# Substitutions in a nanobody designed against a RelE toxin

The site on the addiction module toxin RelE from Candidatus Pacearchaeota posed a problem of mixed chemistry. Its helices and strands carried aliphatic and aromatic side chains among charged and hydroxyl groups, so a binder had to cover hydrophobic surface without stranding polar atoms. All structures and effects on binding described here were computed, and none was tested experimentally.

Target sequence: MEIKEAKELLEKYSKEDFEFGKLEKYLLNRIKATKEEVVEDLFSLKNLKFVEKQRVNKELRYALFYVYSKRKGRVYIITIRDRLRVITAYPLGRKTLSKYNKKRFKNLEIQ

Starting nanobody (VHH): EVQLVESGGGLVQAGGSLRLSCVASGISVSNSDLAWYRQPPGNERDWVATIYLDYIDYADSVKGRFTVSRDNAKNTLYLQMNSLEPEDTATYYCWDALNDIWGQGTLVTVSS

Predicted complex (target, then binder):
Amino acid sequence: MEIKEAKELLEKYSKEDFEFGKLEKYLLNRIKATKEEVVEDLFSLKNLKFVEKQRVNKELRYALFYVYSKRKGRVYIITIRDRLRVITAYPLGRKTLSKYNKKRFKNLEIQ
Amino acid sequence: EVQLVESGGGLVQAGGSLRLSCVASGISVSNSDLAWYRQPPGNERDWVATIYLDYIDYADSVKGRFTVSRDNAKNTLYLQMNSLEPEDTATYYCWDALNDIWGQGTLVTVSS
């Protein structure tokens, strides 16, 4: 999915349209983040570098790849219906980011 | 309907090994956010390991001894437990985070 197209889709939603699934505390602990940091990522779209559409059991999902440095990134898996829901999330470390930059990001500049 | 069925638990001596299995139906283990938890007798469930796509992580207490994996063809999640200690005695559960579904559990007892 083109990053421009993804940003246009996401910009239709406001902070009031955002929700976690029932696993909010679990996922925030996994990615070592506050809810406010997640909201800032999702609605500023700063550091969003790659977006992948996924179909899982006829459900459309978006994997949003955020890169903060060569050593730190995050992926949010979201669904979009009436609201923007984070259904899961996980961190990216240096080794995985290097691999993804070559394979998925097609060697995007990461500074 | 999503179902998770654990097996492979039993009695083992300290230092031994076991492999737990979690057979899934209604989901694909290849693209599901799956975890192992354990509940020691008289205690709450503790997180053990997570596997989701390329992301794998372990509780500090089991790092280097336990390995989570999956077999996509059998739609099965595994937990290989090596160098078992009495403190690893617990009922082990697999969990599908996306659907919030638990298996029935399998008991592991580690004796000295």

Residues were numbered sequentially along each chain, not by an antibody scheme. The starting nanobody contacted the target through all three of its complementarity-determining regions (CDRs) and served as the first running best. Each mutant was made from the running best and compared with it.

(1) Y55F+A97L came out far behind in the prediction. Binder Tyr55 in CDR2 had rested against target Arg30, Tyr90 and Pro91, while Ala97 in CDR3 only grazed target Leu23. The mutant could not be placed reliably on the target, so the loss of the tyrosine hydroxyl could not be separated from the added bulk of leucine.

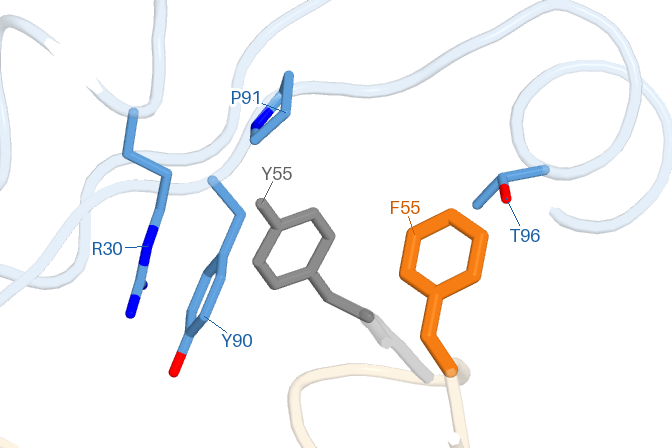
Y55F near target Arg30, Tyr90, Pro91 and Thr96, with the old side chain in gray, the new one in orange and target residues in blue. In every panel, a dashed line is a polar contact in that particular model; the discussion ignores those that don't recur across predictions.

(2) Y55N+A97D also finished far behind in the prediction, with no dependable binding mode. Asparagine removed the ring that had covered target Tyr90 and Pro91, and aspartate introduced a charge where alanine had been near the nonpolar target Leu23. Either could have been responsible.

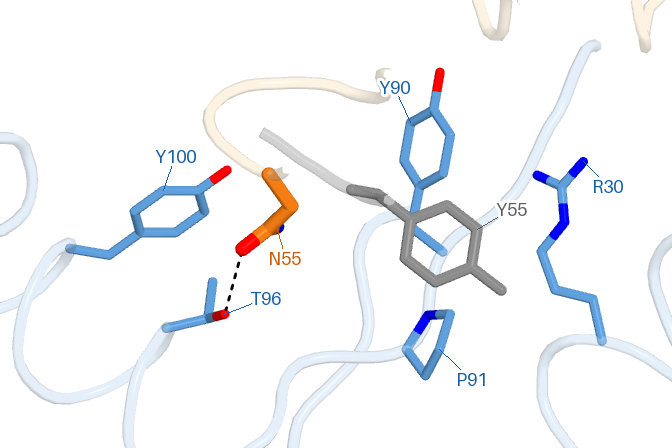
Y55N with target Arg30, Tyr90, Pro91, Thr96 and Tyr100.

(3) D54F alone put the design far behind in the prediction. Binder Asp54 in CDR2 had lain against target Tyr100 and formed a hydrogen bond with it. Phenylalanine was bulkier and had no polar group to keep that bond, which may explain why the modelled complex became uncertain.

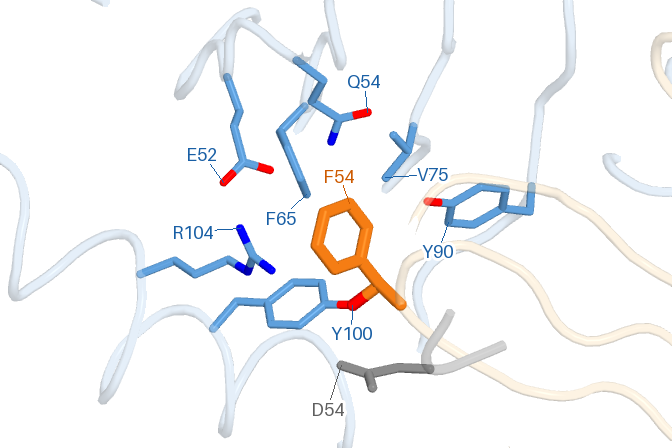
D54F among target residues including Phe65, Tyr90, Tyr100 and Arg104.

(4) W95V+L98H, both in CDR3, came out behind in the prediction. Binder Trp95 had covered target Leu23 and Tyr26, whereas the smaller valine made no lasting contact. Histidine met target Ile87 instead of the Thr88 that leucine had touched, and binder Asp33 gained packing against Thr88. Losing the broad indole surface was a plausible cost, although it was not isolated.

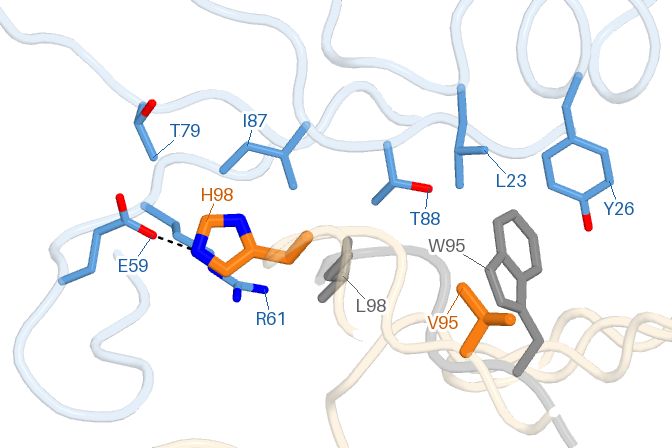
W95V+L98H with target Leu23, Tyr26, Arg61, Ile87 and Thr88.

(5) Y52R fell far behind in the prediction. The ring of binder Tyr52 in CDR2 had sat on target Ile77, Thr88 and Tyr90, a largely nonpolar strand surface. A flexible, charged arginine was probably a poor cover for it, and the mutant had no well-defined position on the target.

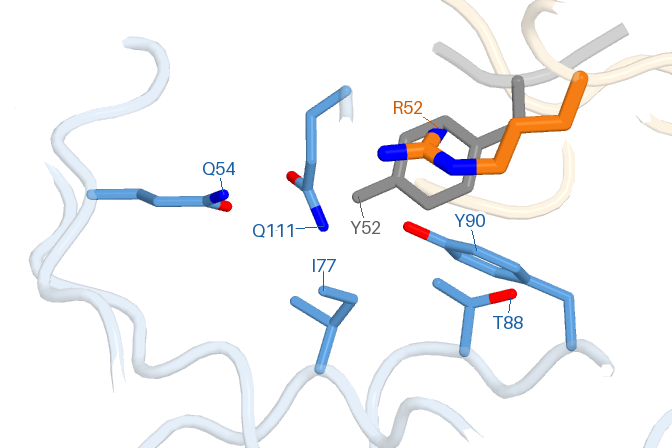
Y52R beside target Gln54, Ile77, Thr88 and Tyr90.

(6) With Y52D+Y55F, the design came out far behind in the prediction and again lacked a reliable placement. Both binder tyrosines had contacted target Tyr90. Replacing the Tyr52 ring with a short acid was consistent with the cost of charge suggested by Y52R, but the missing Tyr55 hydroxyl could also have contributed.

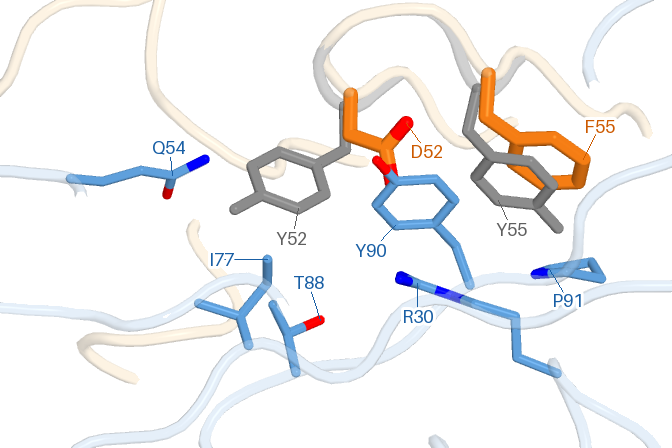
Y52D+Y55F laid onto the earlier design's pose, with target Arg30, Ile77, Thr88, Tyr90 and Pro91.

(7) D33G ended far behind in the prediction. Binder Asp33 in CDR1 had formed a salt bridge with target Arg30 and a hydrogen bond with target Thr88, linking a helix and a strand. Glycine could supply neither and may also have loosened the loop. No trustworthy complex was obtained.

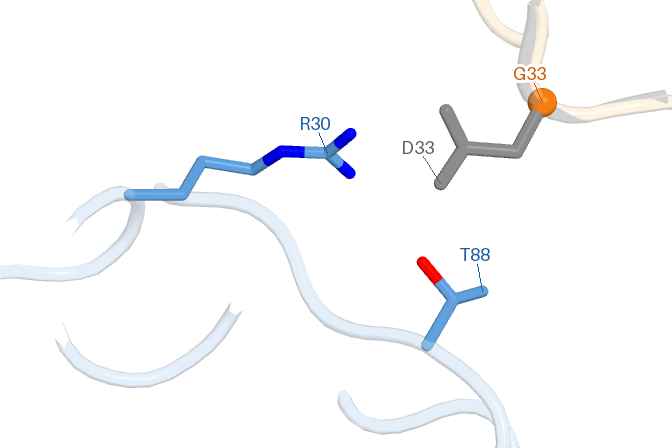
D33G superimposed on the earlier design's pose, next to target Arg30 and Thr88.

(8) L98E came out ahead in the prediction and became the running best. Binder Leu98 had leaned on target Thr88, whereas glutamate lay along target Ile87 and formed a salt bridge with target Arg61. It also approached the like-charged target Glu59, but the new ion pair apparently outweighed that repulsion. Glu98 was carried forward.

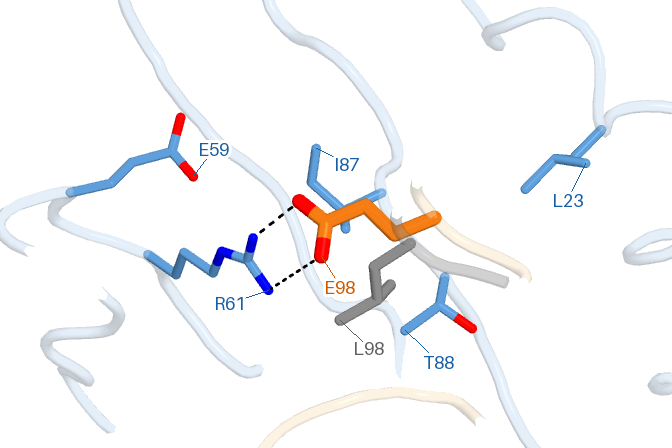
L98E with target Glu59, Arg61, Ile87 and Thr88.

(9) L53D+N99D landed far behind the new running best in the prediction. Binder Leu53 in CDR2 had only brushed target Gln54, and Asn99 in CDR3 had been just as marginal against target Lys22. Those light contacts did not explain why adding the two acids left the binding mode unresolved.

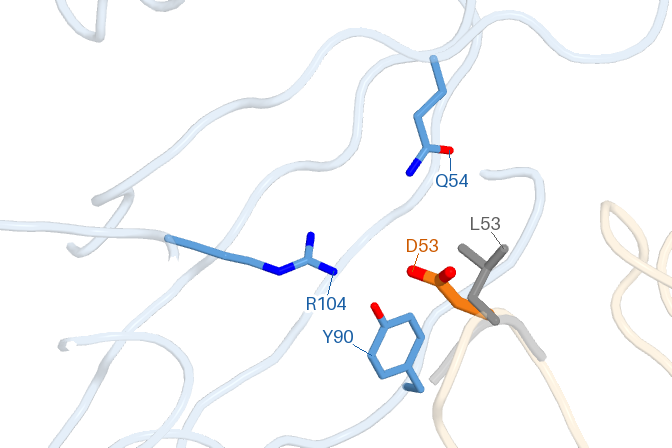
L53D laid onto the earlier design's pose, with target Gln54, Tyr90 and Arg104.

(10) T50W came out behind in the prediction. Binder Thr50 in CDR2 had made only glancing contact with target Tyr26 and Arg30. Tryptophan settled against Arg30, but binder Tyr55 lost its own contact with that arginine, suggesting that the large ring displaced an existing interaction instead of adding to it.

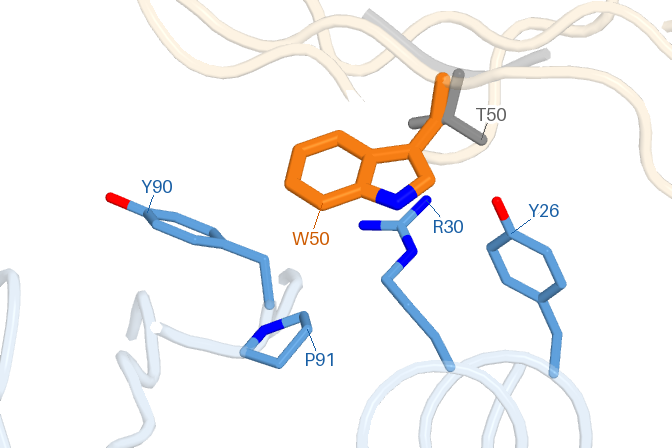
T50W near target Tyr26, Arg30, Tyr90 and Pro91.

(11) N31S came out about level in the prediction, and the running best was retained. Binder Asn31 in CDR1 had rested on target Val56, which the shorter serine scarcely reached. That contact therefore seemed to contribute little.

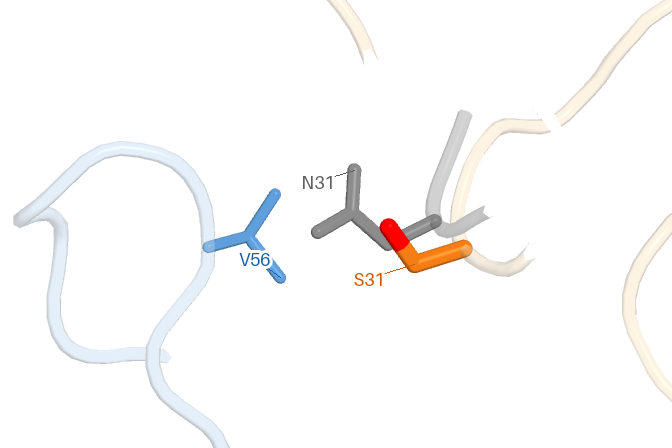
N31S beside target Val56.

(12) Y55G left the design far behind in the prediction, without a credible placement. This substitution isolated binder position 55, removing the side chain that had spanned target Arg30, Tyr90 and Pro91. The result suggested that the tyrosine was an anchor, though the flexibility of glycine may have added to the loss.

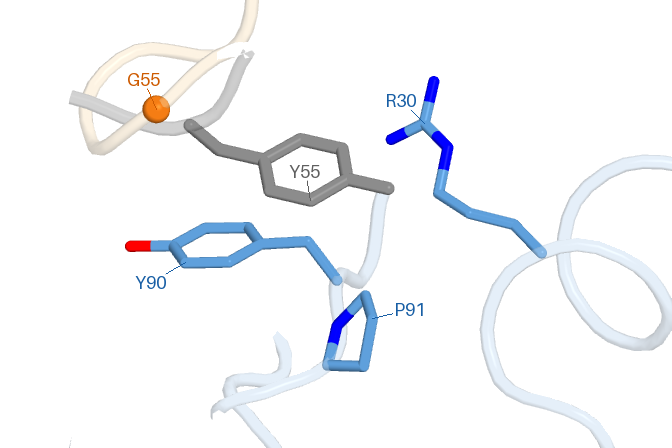
Y55G overlaid on the earlier design's pose, with target Arg30, Tyr90 and Pro91.

(13) N31I+D54V finished behind in the prediction. Isoleucine kept the contact that binder Asn31 had made with target Val56. In the running best, binder Asp54 was now modelled in a salt bridge with target Arg104, and valine exchanged this for a nonpolar contact with target Leu108. The lost ion pair was the likelier cause, although the two substitutions were not separated.

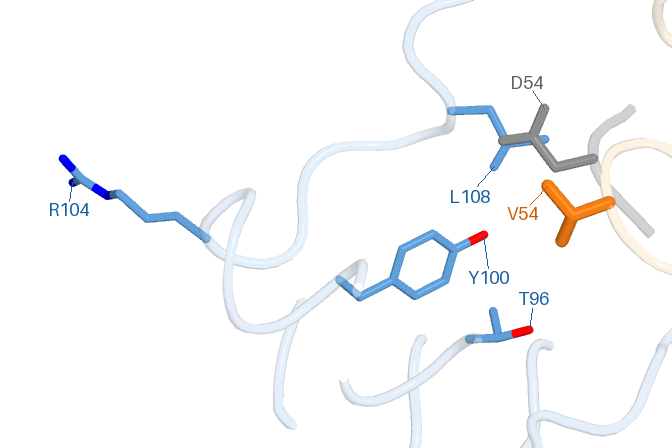
D54V with target Thr96, Tyr100, Arg104 and Leu108.

(14) D54S likewise came out behind in the prediction. Serine gave up the salt bridge from binder Asp54 to target Arg104 and found no consistent partner. Together with the phenylalanine and valine mutants, this suggested that the position favored a carboxylate, for which a small hydroxyl was no replacement.

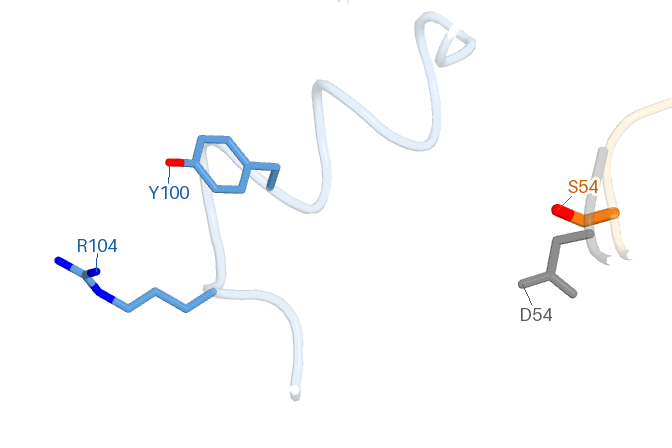
D54S near target Tyr100 and Arg104.

(15) D54E+A97F came out far ahead in the prediction and became the running best. The longer binder Glu54 kept the negative charge but traded the Arg104 salt bridge for hydrogen bonds and packing with target Tyr90 and Tyr100. Binder Ala97 had only skimmed target Leu23 and Tyr26, whereas phenylalanine nestled against both and also reached target Leu27 and Thr88, apparently filling a hydrophobic space. Both substitutions were carried forward, and their separate contributions remained unknown.

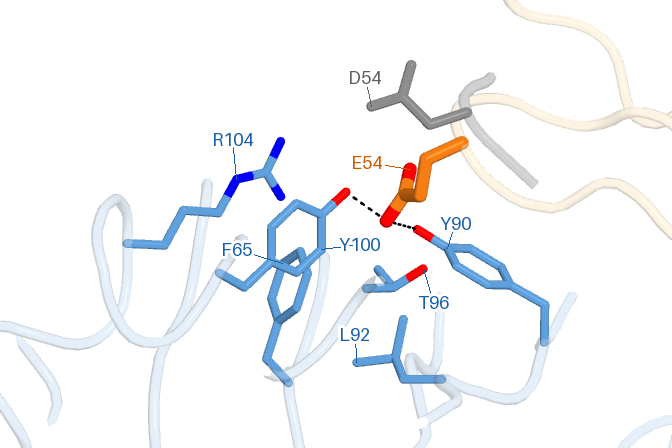
D54E among target Phe65, Tyr90, Leu92, Thr96, Tyr100 and Arg104.

(16) L53F+E54Q dropped far behind in the prediction, and its position on the target was uncertain. Binder Leu53 had lightly touched target Gln54 and Tyr90, while binder Glu54 had been hydrogen-bonded to target Tyr90 and Tyr100. Glutamine kept the length but lacked the charge, which fitted a preference for an acid. Crowding by phenylalanine was also possible.

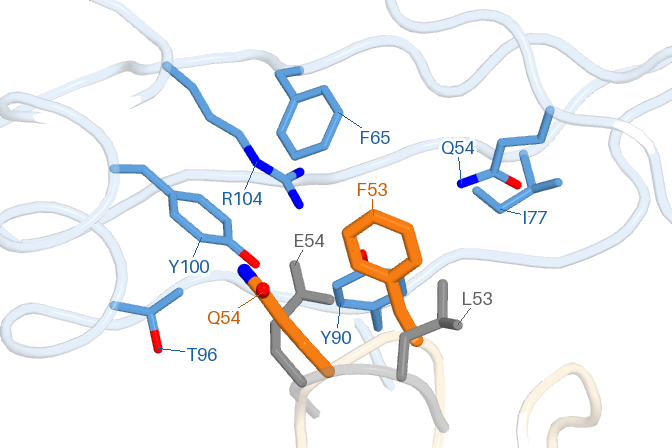
L53F+E54Q laid onto the earlier design's pose, with target Gln54, Ile77, Tyr90 and Tyr100.

(17) N31Q+D33T came out far behind in the prediction, with no dependable complex. By this stage binder Asn31 only grazed target Val56, whereas binder Asp33 still held target Arg30 and Thr88. Threonine could not form the salt bridge, and the similar result for D33G pointed to position 33 as the more probable cause.

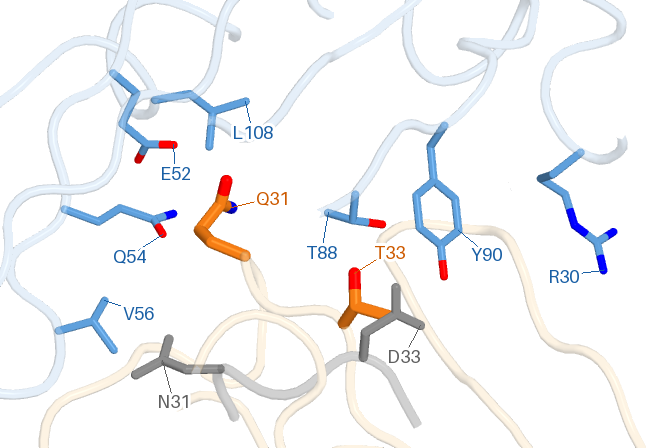
N31Q+D33T with target Arg30, Gln54, Val56, Thr88 and Tyr90.

(18) L53A+Y55T was far behind in the prediction and could not be placed with confidence. Alanine shortened a binder side chain that had only slight contact with target Gln54 and Tyr90. Threonine retained a hydroxyl at binder position 55 but lacked the ring that had covered target Arg30, Tyr90 and Pro91. That loss agreed with Y55G, although it was not isolated here.

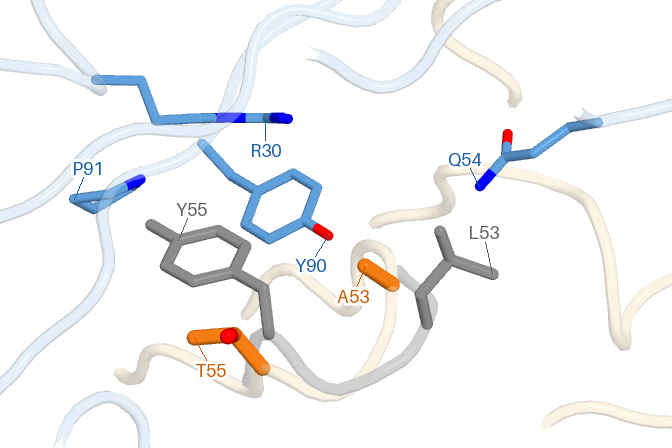
L53A+Y55T superimposed on the earlier design's pose, with target Arg30, Gln54, Tyr90 and Pro91.

The best design overall was mutant 15, carrying D54E+A97F+L98E. It came out far ahead of the starting nanobody in the prediction, and its interface was modelled with moderate confidence.

Final nanobody: EVQLVESGGGLVQAGGSLRLSCVASGISVSNSDLAWYRQPPGNERDWVATIYLEYIDYADSVKGRFTVSRDNAKNTLYLQMNSLEPEDTATYYCWDFENDIWGQGTLVTVSS

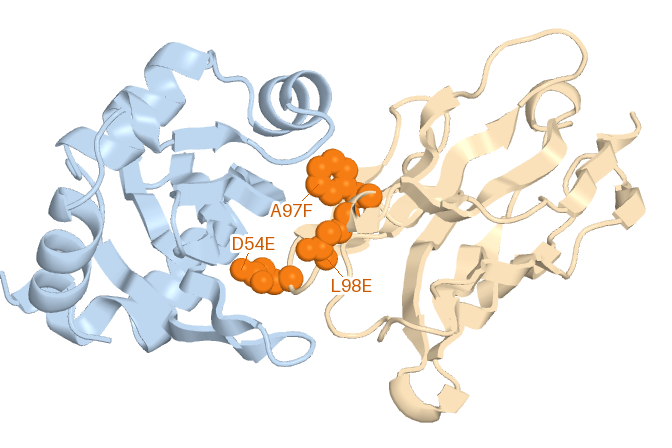
The whole final complex, with the target in pale blue, the binder in pale orange and the side chains that differ from the start as orange spheres.

Against this target, the predictions favored aromatic side chains over the nonpolar surfaces. Binder Tyr52 covered target Ile77, Thr88 and Tyr90, and Tyr55 covered target Arg30, Tyr90 and Pro91. In CDR3, Trp95 and Phe97 shared the patch around target Leu23 and Tyr26, although neither was varied alone. Around these rings, the predictions favored acids with specific partners: binder Asp33 with target Arg30 and Thr88, Glu54 with target Tyr90 and Tyr100, and Glu98 with target Arg61. Binder position 31 tolerated serine and appeared to matter less.

The predictions disfavored removing the acid at binder position 33 or 54, putting charge at 52, replacing Tyr55 and crowding position 50 with tryptophan. Changes at Leu53 and the shrinking of Trp95 also warranted caution, though they occurred only in double mutants. Extra bulk or negative charge was not favored for its own sake, and appeared to help only where it met an available surface or partner while leaving the existing anchors in place.